# Designing a nanobody against a stress-response A/B barrel protein

The target is a stress-response A/B barrel domain-containing protein from Alphaproteobacteria.

Target sequence: MHRHTVLFNLKEDANETQVIERLRELAALPTVVAMVLEENIVPISDNSPYKWCLIGDFNDTDAREAYEKHETHVDIIRTTFLPNISGFIMSDINF

Starting nanobody, numbered sequentially along the chain: DVQLQASGGGSVQAGGSLRLSCVASQNASNLQFAGWYRQVPGSQRERVALILGSITYYAGSVEGRFTISRDNAKNSIYLQMNNLKPEDSAVYYCRAHLGRDYWGQGTQVTVSS

In silico complex, binder last:
Amino acid sequence: MHRHTVLFNLKEDANETQVIERLRELAALPTVVAMVLEENIVPISDNSPYKWCLIGDFNDTDAREAYEKHETHVDIIRTTFLPNISGFIMSDINF
Amino acid sequence: DVQLQASGGGSVQAGGSLRLSCVASQNASNLQFAGWYRQVPGSQRERVALILGSITYYAGSVEGRFTISRDNAKNSIYLQMNNLKPEDSAVYYCRAHLGRDYWGQGTQVTVSS
């Protein structure tokens, strides 16, 4: 099992509802076993600086790579994610 | 541990070009992402250009003028900066994800009018 985690913030001028709605479409892509996209319940602080959390689970690292190469993923990242985020960090683990 | 060294900064007149280099101390062939950021004193770092898998992304203020690239054989990430403007003056930092997140020490770019 491979877990891909992305913590991110949106720019102040981003349309949050539209961005999040578009990102939820990633859950329907081939090879995604499960996906969670939710708001952090902890208030923003130095120890917890990101408002949004996207977690995707895949059968293995190859499945996560196929997801990343999928044309819909590439389109959503280029047109919706990268233009609208103010910052992000990623984590990938196998378990 | 991985170290990133940024170089290639300098002084140039407006309209000029510079090429920044970022060299990783270890094999960087499996980067998930790499990018260039810039900072002027008193401001937050601004994302300038990013490679994420097969995707390249540019800030609107530099699109069409800057090009990010990588050379896996040299463990290097580059930023070609053309048609430089005074507002491009900043310390430029490279960022790479190699199992964890790493930052270079920065290289100064100064563009005079």
């Amino acid at each position: 099992m491979h877990r891909h985690t992305v913590l991110f913030n949106l720019k102040e001028d981003a349309n949050e509802t539209q961005v999040i709605e578009r990102l939820r479409e990633l859950a329907a892509l081939p090879t995604v076993v499960a996906m969670v996209l939710e708001e952090n319940i902890v208030p923003i602080s130095d120890n917890s600086p990101y408002k949004w959390c996207l977690i995707g689970d895949f059968n293995d690292t190859d499945a996560r790579e196929a997801y990343e190469k999928h044309e819909t993923h590439v389109d959503i990242i280029r047109t919706t994610f990268l233009p609208n985020i103010s910052g992000f960090i990623m984590s990938d683990i196998n378990f | 541990d991985v170290q990133l060294q940024a170089s290639g900064g300098g002084s140039v007149q407006a309209g000029g070009s510079l090429r920044l280099s970022c060299v990783a101390s270890q094999n960087a062939s499996n980067l998930q992402f790499a990018g260039w950021y810039r900072q002027v004193p008193g401001s937050q770092r601004e994302r300038v250009a990013l490679i994420l898998g097969s995707i390249t992304y540019y800030a609107g203020s530099v699109e069409g003028r800057f090009t990010i690239s990588r050379d896996n054989a040299k463990n290097s990430i580059y930023l070609q900066m053309n048609n430089l403007k005074p507002e491009d003056s900043a310390v430029y930092y490279c960022r790479a994800h190699l199992g964890r997140d790493y930052w270079g020490q920065g290289t100064q770019v100064t563009v005079s009018s």

Every structure and outcome here is a model's prediction, and none is a laboratory measurement.

## CDR2 and nearby positions

The first mutant, L50F/I55Y/Y57E, is less likely to bind than the starting nanobody, by the model. It puts aromatic rings at binder positions 50 and 55 and an acid at 57, all in CDR2. Neither design has a reliable pose on the target, so contacts cannot explain the drop. The start remains the running best.

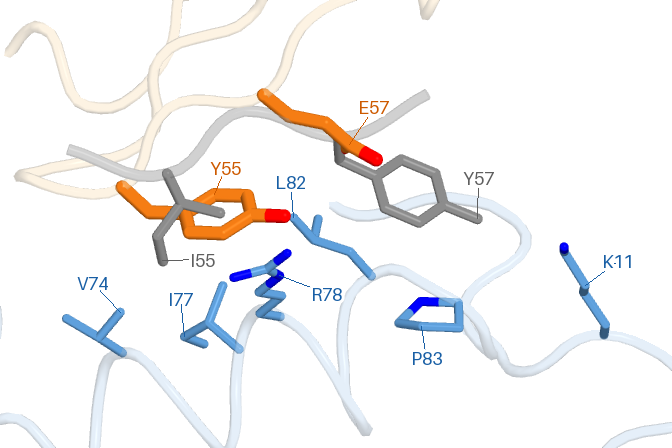
I55Y and Y57E near target R78, L82 and P83, with old side chains in gray, new ones in orange and target residues in blue. The close-ups each come from a single predicted structure, whose polar contacts are dashed; the discussion ignores those that don't recur across predictions.

F33N/T56S/Y57F is predicted to bind more weakly than the start. It swaps a CDR1 ring for a small amide and trims a methyl and a hydroxyl from CDR2. Again the model cannot place the nanobody with confidence.

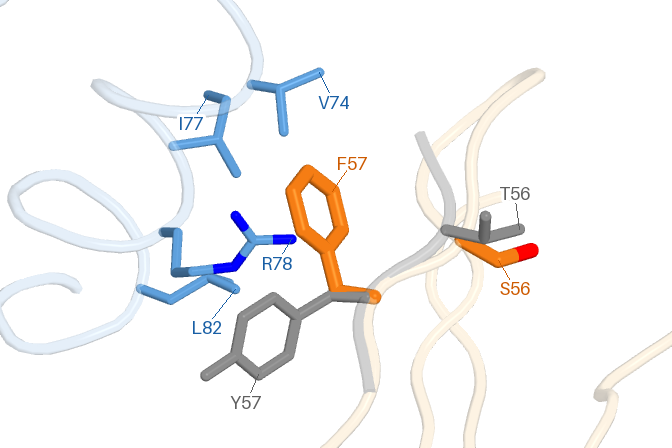
Y57F and T56S near target V74, I77, R78 and L82, with the old binder laid onto the new pose.

With F33Y/I55L/Y57D, predicted binding also weakens. The first two mutations are conservative, while the third replaces a ring with a short acid. No dependable pose emerges, and the effects cannot be separated.

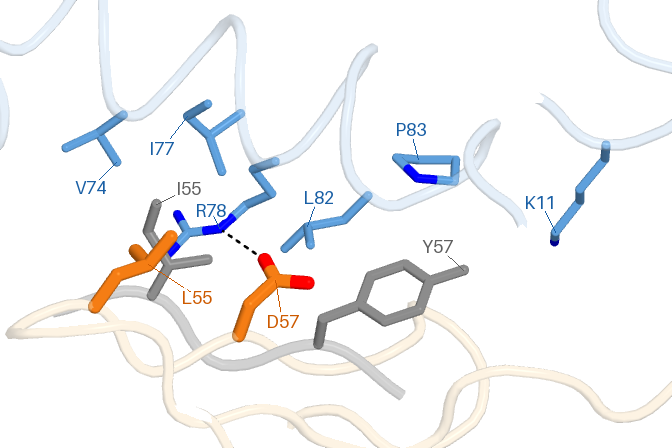
I55L and Y57D with target V74, I77, R78, L82 and P83.

L50R alone makes binding less likely, by the model. A long, charged side chain replaces a compact hydrophobic one, but the placement is too uncertain to say what it meets.

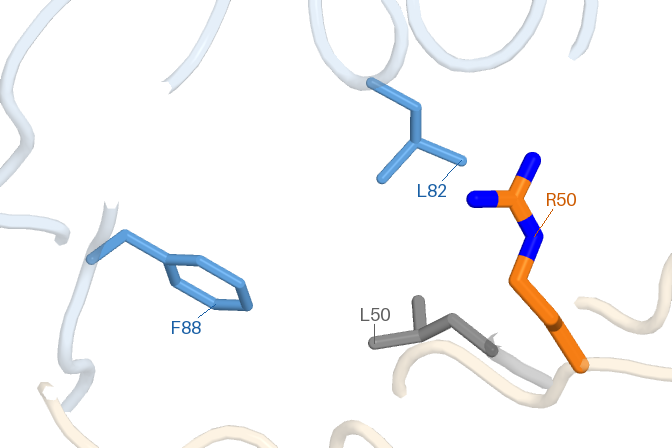
L50R with target L82 and F88.

Y57H leaves predicted binding about the same. The smaller, more polar ring does nothing to settle the pose, and the start is kept.

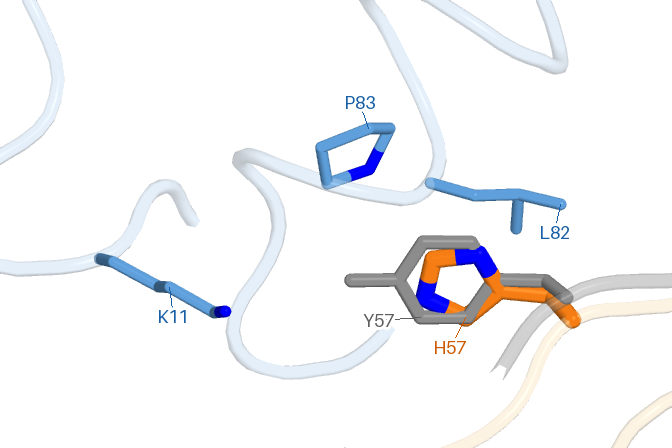
Y57H with target K11, L82 and P83.

Y57W is predicted to bind more tightly and becomes the running best. A confident pose appears, with binder W57 resting on target L82 and P83, in a loop just past a helix. Tryptophan's broad, flat ring system plausibly covers this nonpolar pair better than tyrosine or histidine can.

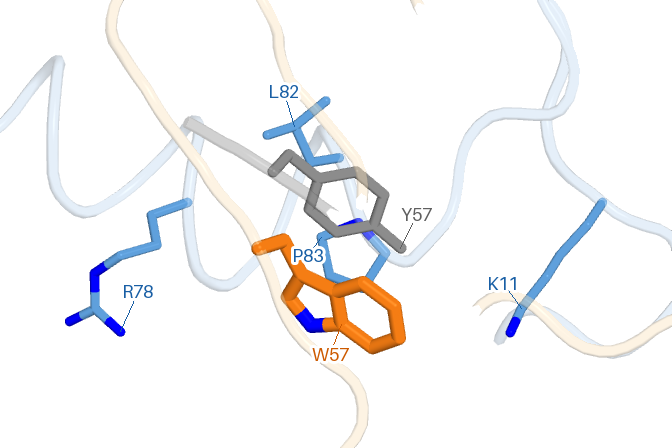
Y57W with target K11, R78, L82 and P83.

Adding L50F makes the nanobody far less likely to bind, by the model. Binder L50 only grazes target L82, yet with phenylalanine there the pose is no longer reliable. The position may have little room for a rigid ring, so the leucine stays.

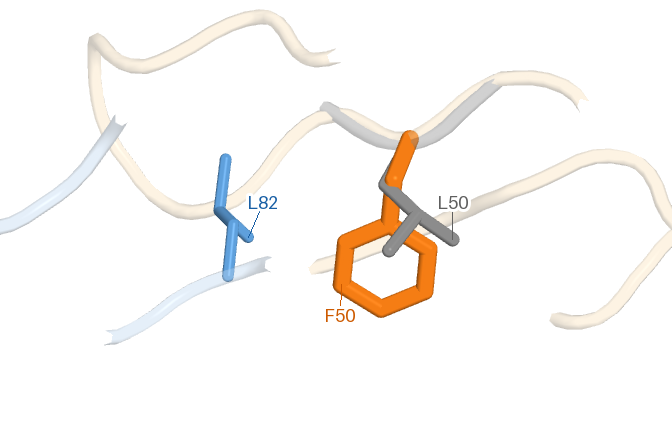
L50F near target L82, with the mutant laid onto the earlier design's pose.

## Position 98 in CDR3

L98N improves predicted binding and is carried forward alongside W57. Neither the leucine nor the asparagine holds a steady contact with the target here, and binder H97 loses its hydrogen bond to target Y50. The contacts do not explain the gain.

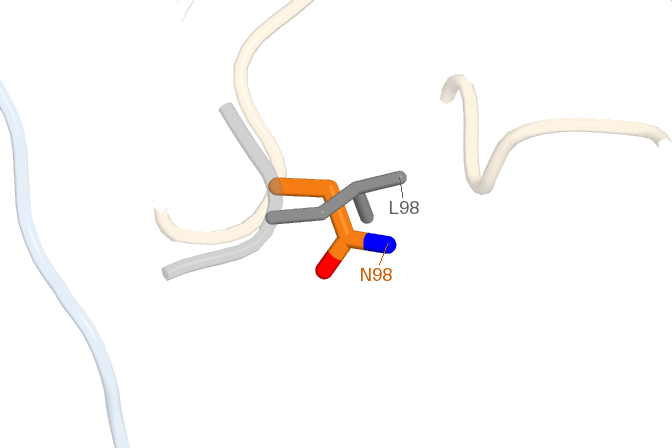
L98N, with no target residue close enough to be drawn.

## Position 57 and its surroundings

W57F is predicted to bind much more weakly than the running best. Where tryptophan lay against target L82 and P83, the smaller ring leaves the model without a firm pose. This single mutation suggests that being aromatic is not enough, and that tryptophan's extra surface matters.

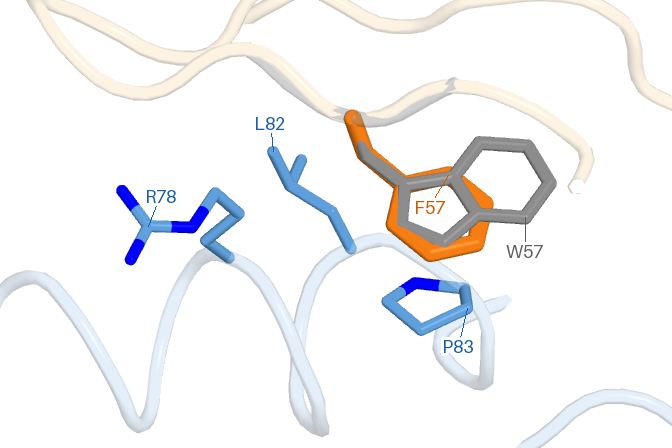
W57F near target R78, L82 and P83, with the mutant laid onto the earlier design's pose.

L52V/T56K/W57F is also far less likely to bind, by the model. In the running best, binder L52 sits against hydrophobic target residues F81, L82 and F88, and binder T56 brushes target R78 and L82. The mutant has no trustworthy pose. Since W57F does that alone, this says little about the shorter valine or the charged lysine.

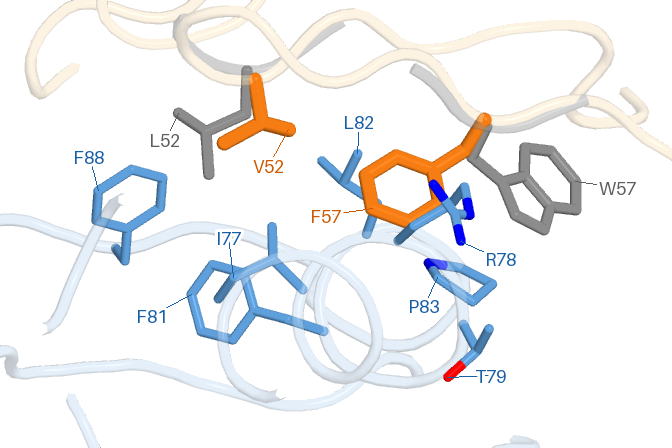
W57F and L52V near target F81, L82, P83 and F88, with the mutant laid onto the earlier design's pose.

For W57Q/R95D/H97E, predicted binding falls sharply. Besides removing the tryptophan, it puts acids at two CDR3 positions that meet a target strand. Binder R95 was hydrogen-bonded to the backbone of target S86, while binder H97 lay on target G87 and bonded to the backbone of F88. The confident pose disappears, and any of the mutations could be responsible.

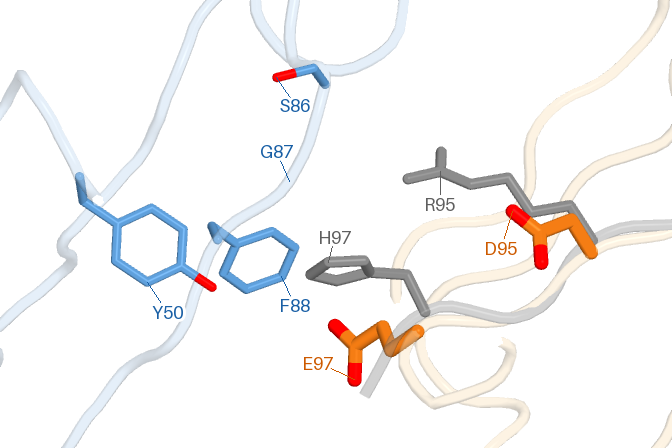
H97E and R95D near target Y50, S86, G87 and F88, with the mutant laid onto the earlier design's pose.

## CDR1, CDR3 and the target strand

N30R/F33L/A34M, all in CDR1, is more likely to bind, by the model, and takes over as the running best. Binder N30 had no lasting contact, whereas R30 forms salt bridges with target E68 and D92, despite the like charge of target R64 nearby. Binder L33 keeps the old phenylalanine's contact with target F88 but leaves L82. M34, like the alanine before it, has no steady target contact.

Elsewhere, binder L31 settles on target M90 and S91, and binder H97 on target F88. Binder L52 lets go of target F88, and binder R95 loses its bond to target S86. The salt bridges are an appealing explanation, but no mutation is tested alone.

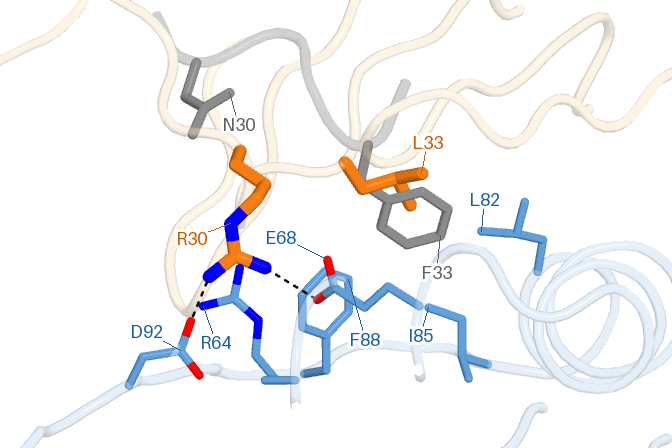
F33L and N30R with target R64, E68, L82, F88 and D92.

R30S/W57Y/N98L is predicted to bind more weakly. Serine gives up the salt bridges, binder L31 leaves target M90 and S91, and tyrosine still reaches target L82 and P83. In the running best, binder N98 now lies against target I89 and hydrogen-bonds to the backbone of M90. Leucine trades that bond for packing along target F88, I89 and M90, and binder R95 regains its bond to target S86. These gains apparently do not cover the losses.

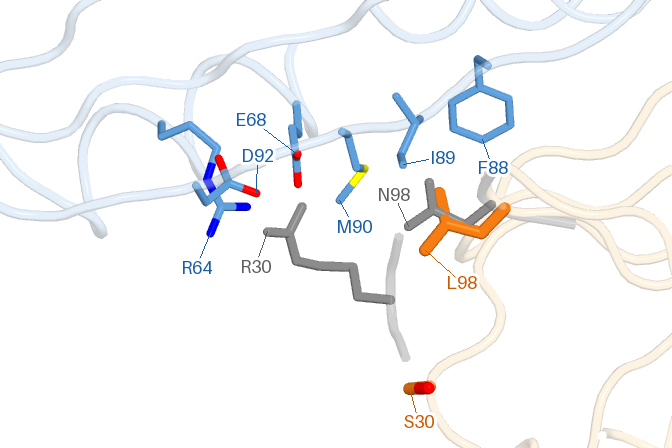
N98L and R30S with target R64, E68, F88, I89, M90 and D92.

R100S makes no real difference to predicted binding. Neither residue at this CDR3 position stays in touch with the target, which fits the result, although binder R30 now leans on target R64. The mutation is not kept.

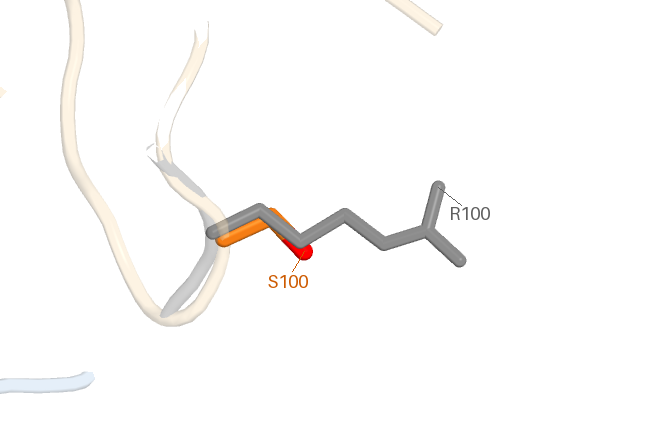
R100S, with no target residue near enough to be drawn.

By the model, L31P/L33E/I55V is less likely to bind. Proline loses binder L31's hold on target M90 and S91, and binder R30 loses its salt bridges. Glutamate at 33 sits against target L82 and F88, nonpolar neighbors that offer a charge little compensation. Valine at 55 keeps isoleucine's contacts with V74, I77 and R78 on the target helix, and binder N98 adds one with target F88. The CDR1 mutations look the likelier cause, though that is an inference.

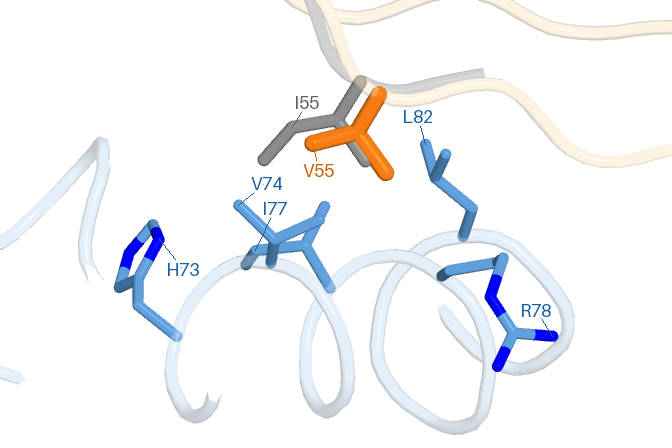
I55V with target H73, V74, I77, R78 and L82.

G99H is about as likely to bind as the running best, by the model. Binder G99 hydrogen-bonds to target F88, backbone to backbone, and histidine preserves that link. It also packs against target Y50 and I89 and hydrogen-bonds to Y50, while binder N98 reaches target F88. The added contacts bring no predicted benefit, so glycine stays.

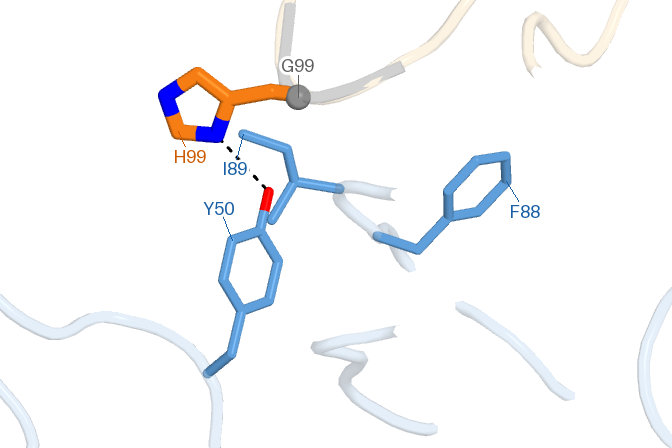
G99H with target Y50, F88 and I89.

Predicted binding holds steady with L31V. The shorter side chain loses target S91 but still touches M90, and binder R30 keeps its salt bridges while moving against target R64 and E68. A smaller hydrophobic residue seems adequate, but leucine is retained.

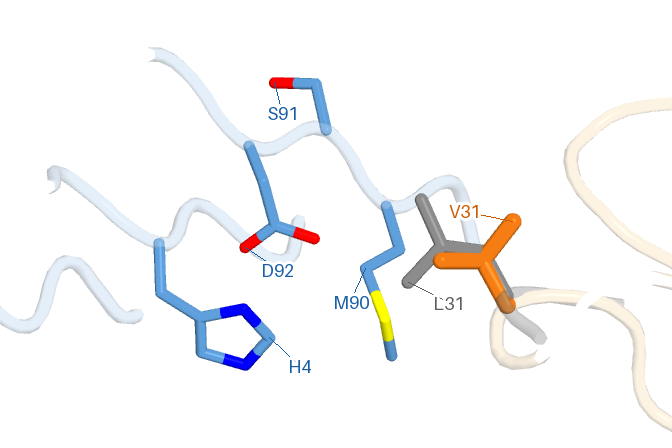
L31V with target H4, M90, S91 and D92.

## Around target L82 and along the strand

L50S/W57N/R95N is predicted to bind more weakly than the running best. Serine drops binder L50's contact with target L82, and asparagine at 95 drops a faint one with target S86. Binder N57 still touches target L82 and hydrogen-bonds to the backbone of R78, but no longer covers P83.

Although binder L33 picks up target L82, binder L52 loses target F81, and binder framework residue R47 loses its hydrogen bonds to the backbone of target L82 and I85. Small polar residues may leave this hydrophobic patch poorly covered.

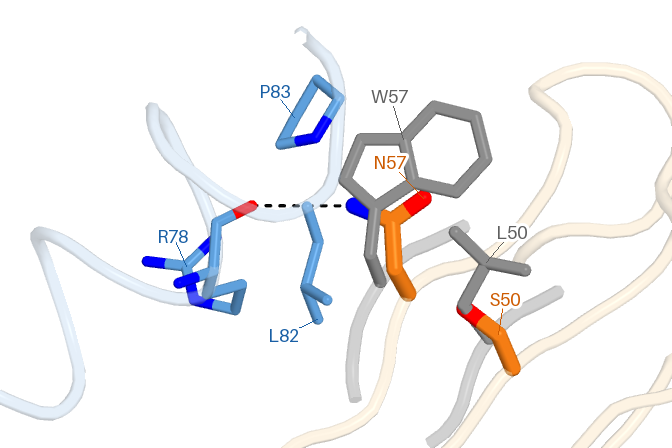
W57N and L50S with target R78, L82 and P83.

N98E lowers the likelihood of binding, by the model. Glutamate keeps neither asparagine's packing on target I89 nor its hydrogen bond to the backbone of M90. Binder R30's salt bridges vanish too, while binder R95 bonds to the backbone of target S86 and the backbone of binder G99 bonds to target Y50. A glutamate side chain cannot donate a hydrogen bond as asparagine's amide can, which may be why it suits this strand less well.

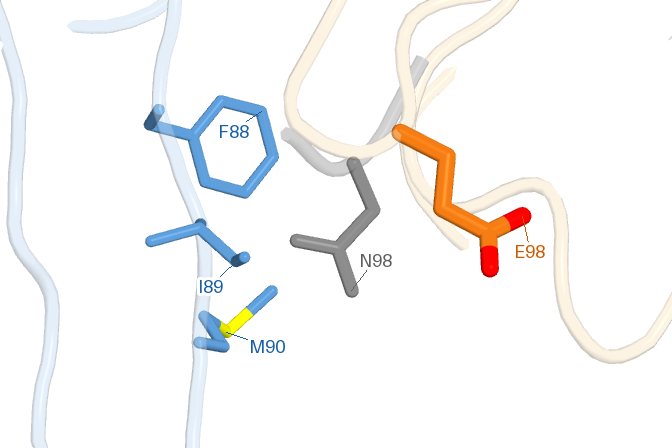
N98E with target F88, I89 and M90.

## What this target wants from a binder

The overall best design carries N30R/F33L/A34M/Y57W/L98N. It is far more likely to bind than the start, by the model, although its predicted interface is only moderately confident.

Final sequence: DVQLQASGGGSVQAGGSLRLSCVASQNASRLQLMGWYRQVPGSQRERVALILGSITWYAGSVEGRFTISRDNAKNSIYLQMNNLKPEDSAVYYCRAHNGRDYWGQGTQVTVSS

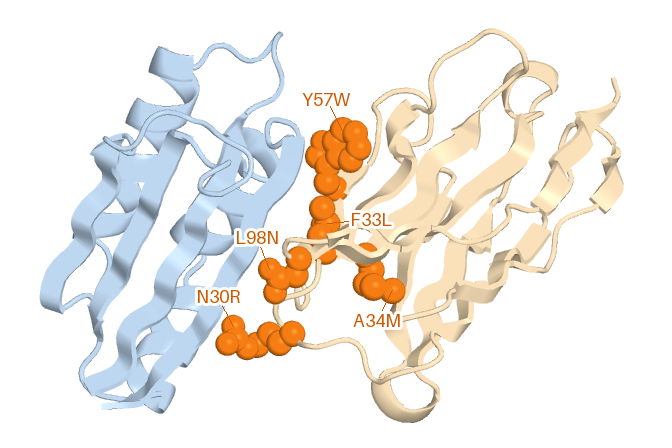
The final complex, with the target in pale blue, the binder in pale orange and side chains that differ from the start as orange spheres.

The predictions favor hydrophobic cover around target L82. Tryptophan at binder position 57, over target L82 and P83, has the clearest support. Beside it, binder L50 touches target L82, L52 meets target F81 and L82, and I55 lies on the target helix at V74, I77 and R78. Binder R47 adds hydrogen bonds to the target backbone.

Along the target strand from G87 to S91, the predictions favor backbone hydrogen bonds from binder H97, N98 and G99, with a neutral amide at 98. Modest hydrophobic side chains at binder 31 and 33 cover target M90 and F88. Arginine at binder 30 pairs with target E68 and D92. Every mutant that loses those salt bridges is predicted to bind more weakly, though each loses other contacts too.

The model argues against shrinking W57 to phenylalanine, putting phenylalanine or arginine at 50, and placing glutamate at 98. Proline at 31 and acids at 33, 57, 95 or 97 are suspect, but appear only in combinations. Histidine at 99 and serine at 100 are tolerated without any predicted gain.